Interviewer: What surface does this antibody Fv cover on its target, aminoacrylate peracid reductase RutC?

Designer: Two helices and their neighbouring loops, carrying lysines, glutamates and a tyrosine. All structures and outcomes here are computed, with no experimental confirmation.

Interviewer: The target sequence is: MSTTPTADDNGITRYGVAGGTGQGGSHMPFARAVAADGWLHVSGQVPMENGEVVEGGIVTQSHKAIQQVLAILKEAGYGPEHVVRCGVWLDDARDFASFNKVFKEYFGENPPARACVQSSLVVDAKVEVDCIAYKRPHAAPANAG

The starting binder is: VH: EVQLVQSGAEVKKPGASVKVSCKASGYTSTDLDIYWVRQAPGQGLEWIGEIDDGFDLINFNEKFKSRATLTVDTSTSTAYLELSSLRSEDTAVYYCARDYSGKYWGQGTLVTVSS VL: DIQMTQSPSSLSASVGDRVTITCKASQNISNVAAWFQQKPGKAPKGLIYSTSLLRSGVPSRFSGSGSGTDFTLTISSLQPEDFATYYCQQESEDSSTFGQGTKVEIK

Backbone model:
């Protein structure tokens, strides 16, 4: 169940906040995603459930992080085929092969541009994924009048 | 379109080895990621292992690890499963598949192990 | 060593029926389950990956759900071409296992 946000006076729609203001049930200083002019920017997803990082190795955590990204895309009316760029942060560079195996399952048909770097994360997780998606804005039919 | 074409049926005696090939076509990637599954007559599916040569990834079902070898020849886009020390219970149809969730499958290779 | 246990082993149903097949993992598989359809003499065909995502070309009457250890494949209105054997699959860090299969037969 999602709250359907509307665009503000600047044409910007923010997902993950109630009533188009603040964080929806959360105090985080960032939206889950922000849309403008056909573009959707999805915040970095760490593999969490019920406020905690999910147990498991890189395969488990990669699936979870990507599933979170896909859920946000779906809420905003986008699919994996609309993703044009992903950012990936791996806590351990040796997880690169296993991460790519998982990533390919979701994005292998329409691969996005991607940066993948080793970095410690701000929580004890093995991976973080963000994305940028694009979908051509719907043009209103020309008025014959 | 992507196709996986496997080698033909084999009849082997116990203790022998078999090498099944799986040639991929219609794919633009130089990486070949293949997993192998078998199905004994009237039985379900059994995962054997996987290989992704582009990322140096090889994993096996522990049941087969000591007897199975997975290789890839990227110049011919062909993956191979070699299973040694064959037993009668290794009689099965052997499938290769691409994309881990099984989107593309070979036609299967019947391997019969009989004395 | 994650075991996948399907139920039922077989079922009989009529065209138009809603069919539900369950799969239970012996330990938490973090919502990573797949479902396959296999007809006699044919290779398996992937239906659903990552628990609930439909493969392209798969009819919308197929759906998947579940979490943790319990996963479900649902066919909302059974069609003549859906009589087949269905398998669930899990993927762990370095291995994969299939359920034993569920045969869906015409009543």
């Amino acid at each position: 169940m999602s709250t359907t946000p509307t665009a503000d006076d600047n044409g910007i729609t923010r997902y993950g906040v109630a009533g188009g203001t603040g964080q929806g049930g959360s105090h985080m200083p960032f939206a889950r995603a922000v849309a403008a002019d056909g573009w959707l920017h999805v915040s970095g997803q760490v593999p969490m459930e019920n406020g905690e990082v999910v147990e498991g190795g890189i395969v488990t955590q990669s699936h979870k992080a990507i599933q979170q990204v896909l859920a946000i895309l779906k809420e905003a009316g986008y699919g994996p085929e609309h993703v044009v760029r992903c950012g990936v942060w791996l806590d351990d560079a040796r997880d690169f092969a296993s991460f790519n195996k998982v990533f390919k399952e979701y994005f292998g048909e329409n691969p996005p541009a991607r940066a993948c770097v080793q970095s410690s994360l701000v929580v004890d997780a093995k991976v973080e994924v963000d994305c940028i998606a694009y979908k051509r804005p719907h043009a209103a039919p020309a008025n014959a009048g | 379109e992507v196709q996986l074409v496997q080698s033909g049926a084999e009849v082997k005696k116990p203790g022998a080895s078999v090498k099944v090939s799986c040639k991929a076509s219609g794919y633009t990637s130089t990486d070949l990621d293949i997993y192998w599954v078998r199905q004994a007559p009237g039985q379900g599916l059994e995962w054997i292992g996987e290989i992704d040569d582009g990322f140096d990834l090889i994993n096996f079902n522990e049941k087969f690890k000591s007897r199975a070898t997975l290789t890839v020849d990227t110049s011919t886009s062909t993956a191979y499963l070699e299973l040694s020390s064959l037993r009668s219970e290794d009689t099965a149809v052997y499938y290769c598949a691409r994309d881990y969730s099984g989107k593309y499958w070979g036609q299967g290779t019947l391997v019969t192990v009989s004395s | 060593d994650i075991q996948m246990t399907q139920s039922p082993s077989s079922l009989s149903a009529s065209v138009g029926d809603r069919v539900t097949i369950t799969c239970k993992a012996s330990q938490n598989i973090s919502n990573v389950a797949a479902w396959f359809q296999q007809k006699p003499g044919k290779a398996p065909k992937g239906l659903i990956y990552s628990t609930s995502l439909l493969r392209s070309g798969v009819p919308s009457r197929f759906s998947g759900s579940g979490s943790g250890t319990d996963f479900t494949l649902t066919i909302s209105s059974l069609q003549p071409e859906d009589f087949a054997t269905y398998y669930c699959q899990q993927e762990s860090e370095d291995s994969s296992t299939f359920g034993q299969g569920t045969k869906v037969e015409i009543k």

How do you name positions?

Designer: HC is the binder's heavy chain and LC its light chain, each numbered sequentially rather than by an antibody scheme. Each variant builds on the current lead, initially the starting binder.

Interviewer: Summarise the binding consequence of LC S50→F with LC L53→W.

Designer: Greatly reduced binding is predicted. In CDR-L2, S50 hydrogen-bonds to target Q67 and Y106, and both S50 and L53 lie against that tyrosine. The variant has no reliable pose. Two large rings may crowd this spot, and phenylalanine lacks serine's hydroxyl, but neither edit is isolated.

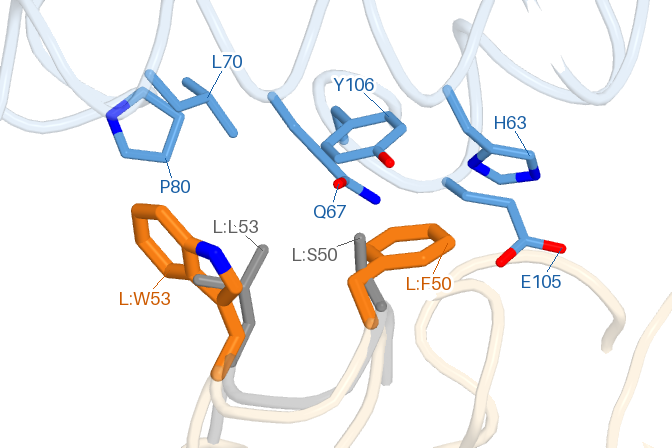
LC S50→F and L53→W near target Q67, L70 and Y106, with old side chains gray, new ones orange and target residues blue. These views use one predicted model apiece and draw its polar contacts as dashes; the description keeps to bonds found in a majority of the models.

Interviewer: If we introduce HC E50→W, should we expect improvement?

Designer: No, expect a steep decline. E50, in CDR-H2, rests against target K101 and forms a salt bridge with it. With tryptophan, no convincing complex emerges, probably because a bulky neutral ring replaces the lysine's charge partner.

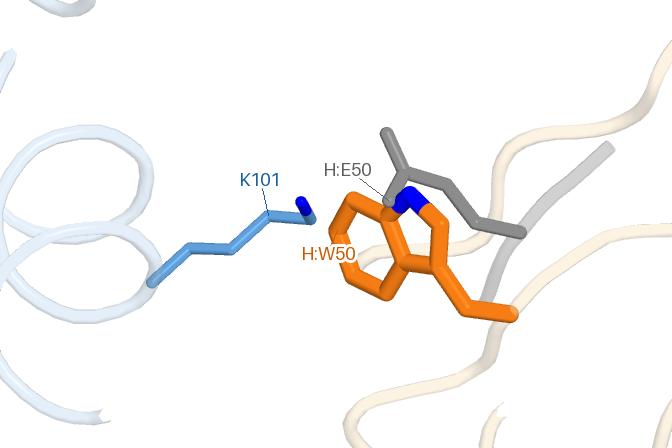
HC E50→W beside target K101.

Interviewer: Does LC S30→H reduce binding?

Designer: No, it increases predicted binding. This CDR-L1 serine touches target T60. Histidine keeps that contact and adds a backbone hydrogen bond to target Q67, so the larger residue may seat the loop better. This variant becomes the current lead.

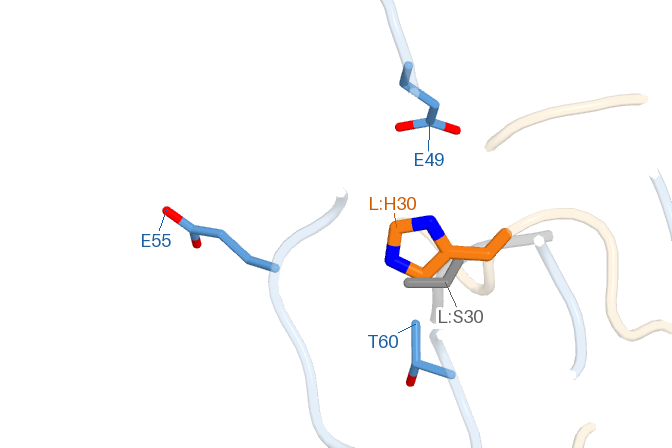
LC S30→H with target E49, E55 and T60.

Interviewer: Label HC E50→K with LC S56→I as gain, loss or neutral.

Designer: A large predicted loss, with no dependable pose. LC S56, in CDR-L2, only grazes target E109, whereas HC E50 pairs with target K101. Putting a positive charge opposite that lysine is the likelier cause, though the edits come together.

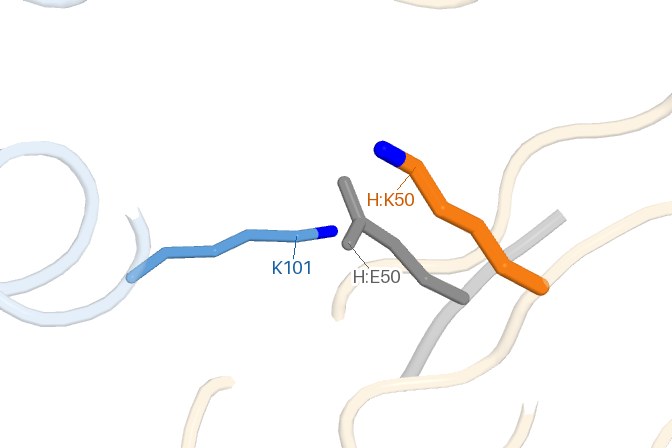
HC E50→K beside target K101.

Interviewer: I'm deciding whether to order HC F55→L with LC Y49→G. Better or worse than the current lead?

Designer: Worse; predicted binding drops. HC F55, in CDR-H2, covers target F96, A97 and N100, while leucine shifts to N100 and K101. LC Y49, a framework residue, lies against target E105 and Y106, and glycine loses both. LC H30 gains contacts with target E49 and V54, but it and LC S50 lose their hydrogen bonds to target Q67. Removing either ring could contribute.

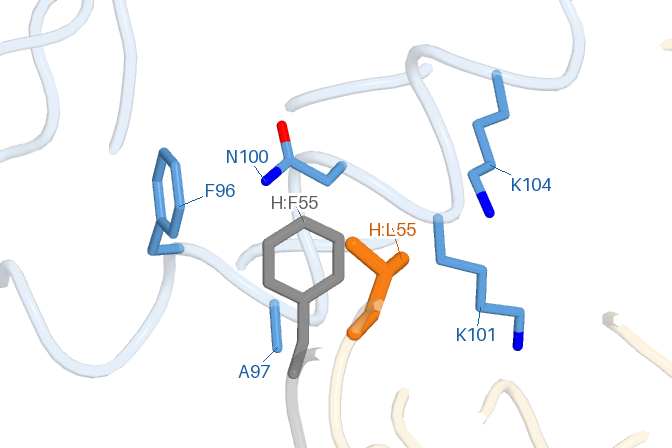
HC F55→L near target F96, A97, N100, K101 and K104.

Interviewer: What is the consequence of LC V32→A with LC E93→K?

Designer: Sharply reduced binding is expected, and the pose becomes uncertain. V32, in CDR-L1, touches target H63. E93, in CDR-L3, hydrogen-bonds to the target backbone from G57 to T60, where a helix begins. Exposed backbone NH groups at a helix start suit a carboxylate, so lysine is probably a poor match. The smaller alanine may cost something too.

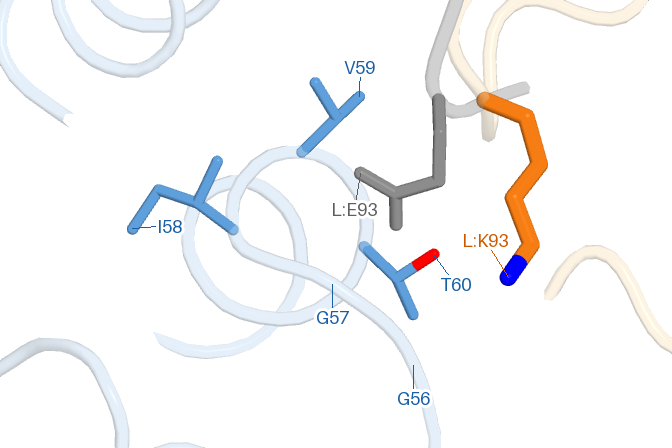
LC E93→K, laid onto the earlier design's pose, beside target G56 through T60.

Interviewer: Should we expect improvement from LC S56→F with LC E93→L?

Designer: No, expect a large decline, again without a trustworthy pose. S56 has only marginal contact with target E109 to lose, while leucine cannot accept the hydrogen bonds E93 receives at the helix start. That points toward position 93, without clearing the phenylalanine.

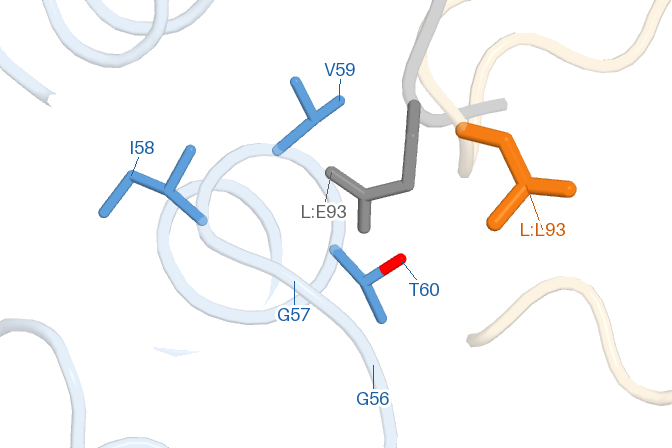
LC E93→L beside target G56 through T60.

Interviewer: Does HC S101→R with LC E93→D reduce binding?

Designer: No, the prediction improves. HC S101, in CDR-H3, has no stable contact, while arginine reaches target E105 and brings an opposite charge near it. LC D93 keeps the glutamate's hydrogen bonds to target G57 through T60, so a shorter acid evidently fits. Either edit could supply the gain, and both enter the current lead.

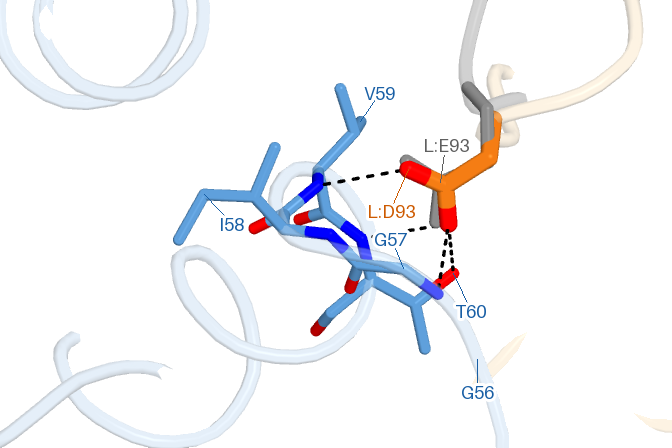
LC E93→D beside target G56 through T60.

Interviewer: Gain, loss or neutral for HC E50→G with HC D52→N?

Designer: A predicted loss. Glycine gives up the salt bridge to target K101. Asparagine, also in CDR-H2, trades D52's salt bridge to target K104 for simple contact with K101. HC R98 also ends up near target K104, positive against positive. Removing two acids plausibly leaves these lysines poorly compensated.

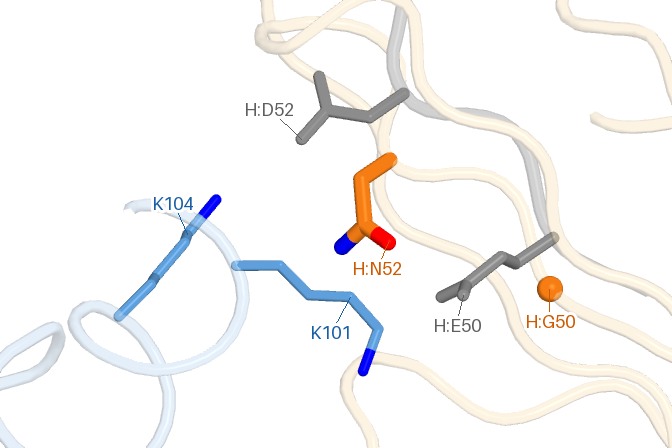
HC E50→G and D52→N near target K101 and K104.

Interviewer: Would LC S56→Q with LC E91→G bind better or worse?

Designer: Neither, it is predicted to be about the same. Glutamine turns the hydrogen bond S56 now makes with target E109 into a faint contact. Glycine, in CDR-L3, removes an acid close to target E105 and only brushes target V59 and H63. LC S92 gains hydrogen bonds to target T60, while LC N31 loses one to target Q67 and LC D93 one to target G57. These changes may cancel, and the current lead stays.

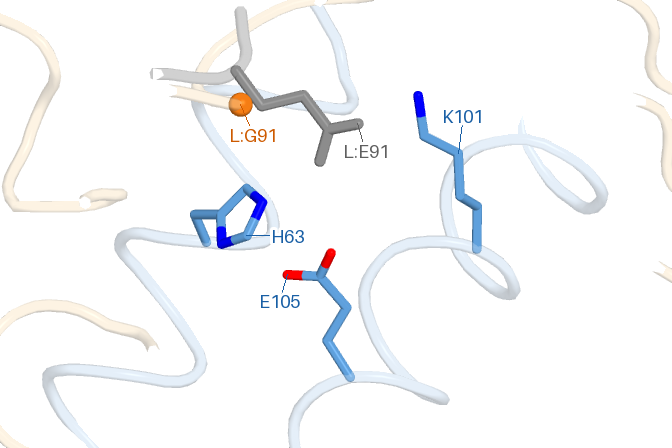
LC E91→G near target H63, K101 and E105.

Interviewer: Summarise the effect of HC L32→Y with HC D52→I.

Designer: Enhanced binding is predicted. Position 32, in CDR-H1, has no lasting target contact with either residue. Isoleucine gives up the salt bridge to target K104 and lies against target K101, whose long hydrocarbon stem can suit a nonpolar neighbour. HC L57 moves from that lysine to target S98, LC H30 picks up target E49, and HC K103 loses its salt bridge to target E109. Better packing may explain the gain, though an indirect effect of tyrosine remains possible. Both edits join the current lead.

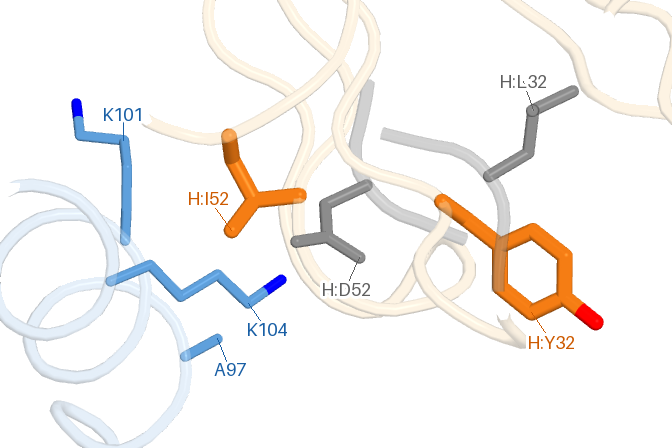
HC L32→Y and D52→I with target A97, K101 and K104.

Interviewer: If we introduce HC D53→P with HC Y100→P, should binding improve?

Designer: No, expect a decline. D53, in CDR-H2, now forms a salt bridge with target K104, which proline loses. Y100, in CDR-H3, lies across target K104 and E105, while proline scarcely reaches E105. HC K103 regains its bridge to target E109, apparently too little to compensate. Prolines could also reshape both loops.

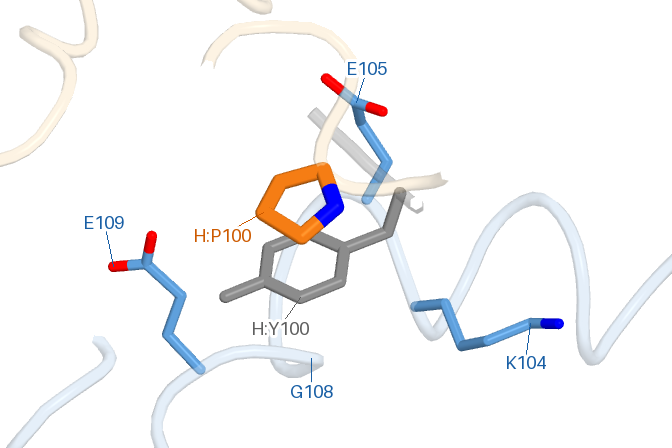
HC Y100→P near target K104, E105, G108 and E109.

Interviewer: Does HC F55→D with HC Y100→P reduce binding?

Designer: No, predicted binding holds, and the current lead stays. F55 no longer has a regular target contact, and aspartate makes none either. Proline loses Y100's contacts, while HC Y35 gains one with target K101. Since Y100→P is tolerated here, D53→P looks the likelier cause of the previous decline, although the new aspartate could be masking a cost.

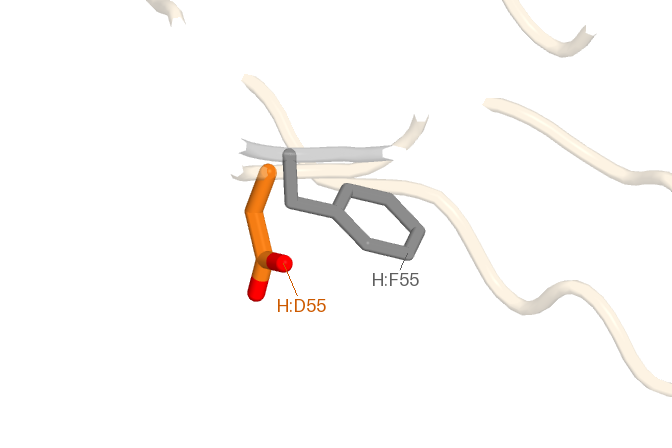
HC F55→D, with no target residue close enough to be drawn.

Interviewer: How would you label LC L53→V: gain, loss or neutral?

Designer: A large predicted loss. Leucine rests on target Y106, and the shorter valine no longer holds that contact. LC R55 also loses a salt bridge to target E105 and LC H30 its contact with target E49, though HC K103 regains target E109. This single edit suggests that reach matters here, beyond simply being hydrophobic.

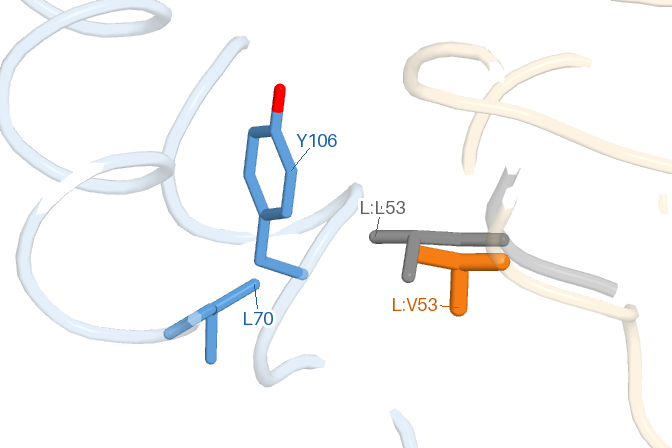
LC L53→V near target L70 and Y106.

Interviewer: Is HC G102→L better or worse than the current lead?

Designer: Neither, it is expected to bind about the same, so it is not carried forward. Neither residue at this CDR-H3 position engages the target consistently. LC Y49 and R55 lose their contacts with target E105, and LC H30 with target E49. The contacts do not explain why those losses are tolerated.

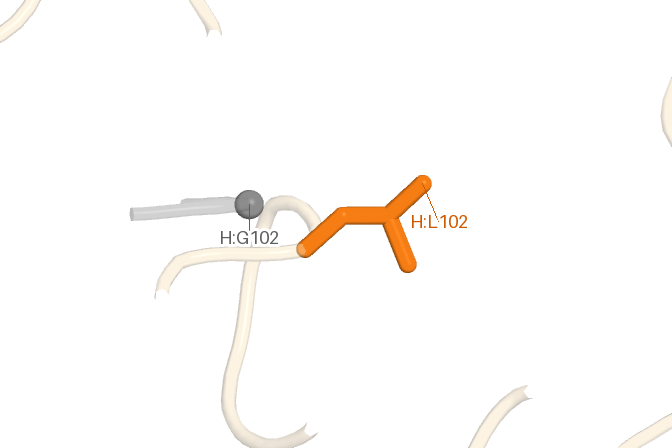
HC G102→L, with no target residue near enough to be drawn.

Interviewer: Summarise the consequence of HC E50→W with HC I52→K.

Designer: Greatly reduced binding is predicted, with no credible pose. The edits replace both the acid paired with target K101 and the isoleucine against it, adding a positive charge nearby. E50→W was already severely damaging alone, so the lysine's own effect is unclear.

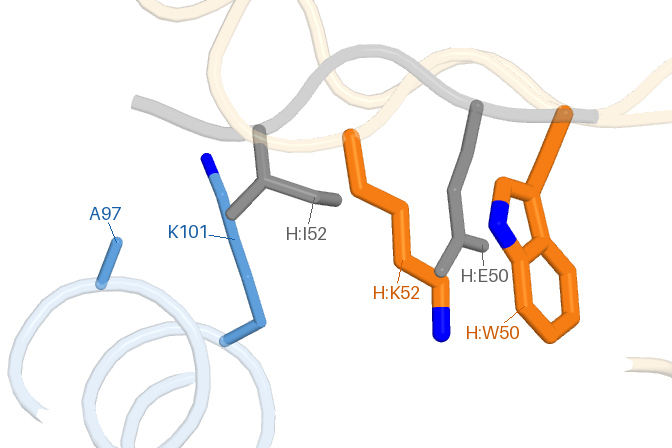
HC E50→W and I52→K near target A97 and K101.

Interviewer: Which design is best overall?

Designer: The one carrying HC L32→Y, D52→I and S101→R with LC S30→H and E93→D. It is predicted to bind far better than the start, with a confidently modelled interface.

Its sequence is: VH: EVQLVQSGAEVKKPGASVKVSCKASGYTSTDYDIYWVRQAPGQGLEWIGEIIDGFDLINFNEKFKSRATLTVDTSTSTAYLELSSLRSEDTAVYYCARDYRGKYWGQGTLVTVSS VL: DIQMTQSPSSLSASVGDRVTITCKASQNIHNVAAWFQQKPGKAPKGLIYSTSLLRSGVPSRFSGSGSGTDFTLTISSLQPEDFATYYCQQESDDSSTFGQGTKVEIK

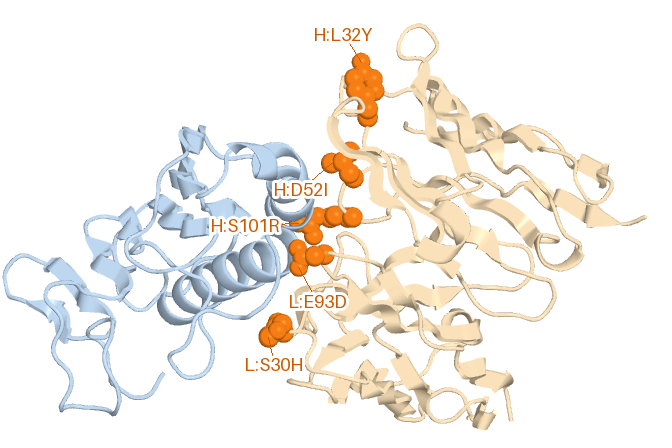
The final complex, with the target pale blue, the binder pale orange and side chains that differ from the start as orange spheres.

Interviewer: What does this target want from a binder?

Designer: The predictions favor acids facing its lysines: HC E50 at target K101, and HC D31, D33 and D53 at target K104. Nonpolar HC I52 fits alongside K101. They also favor an acid at LC 93, aspartate or glutamate, to cap the helix start at target G57 through T60.

Around target Y106, they favor leucine at LC 53, with a small hydrogen-bonding serine at LC 50 and tyrosine at LC 49, though those two are only changed in paired edits. Histidine at LC 30 is preferred to serine, and in the final model it reaches target E49, V54, T60 and Q67. HC R101 arrives with a gain but has no steady contact in that model, so its role is uncertain.

The predictions argue against removing the acid at HC 50 or LC 93, shortening LC L53, or placing large rings at both LC 50 and 53. HC 102 and LC 91 appear more forgiving, but the edits there bring no predicted gain.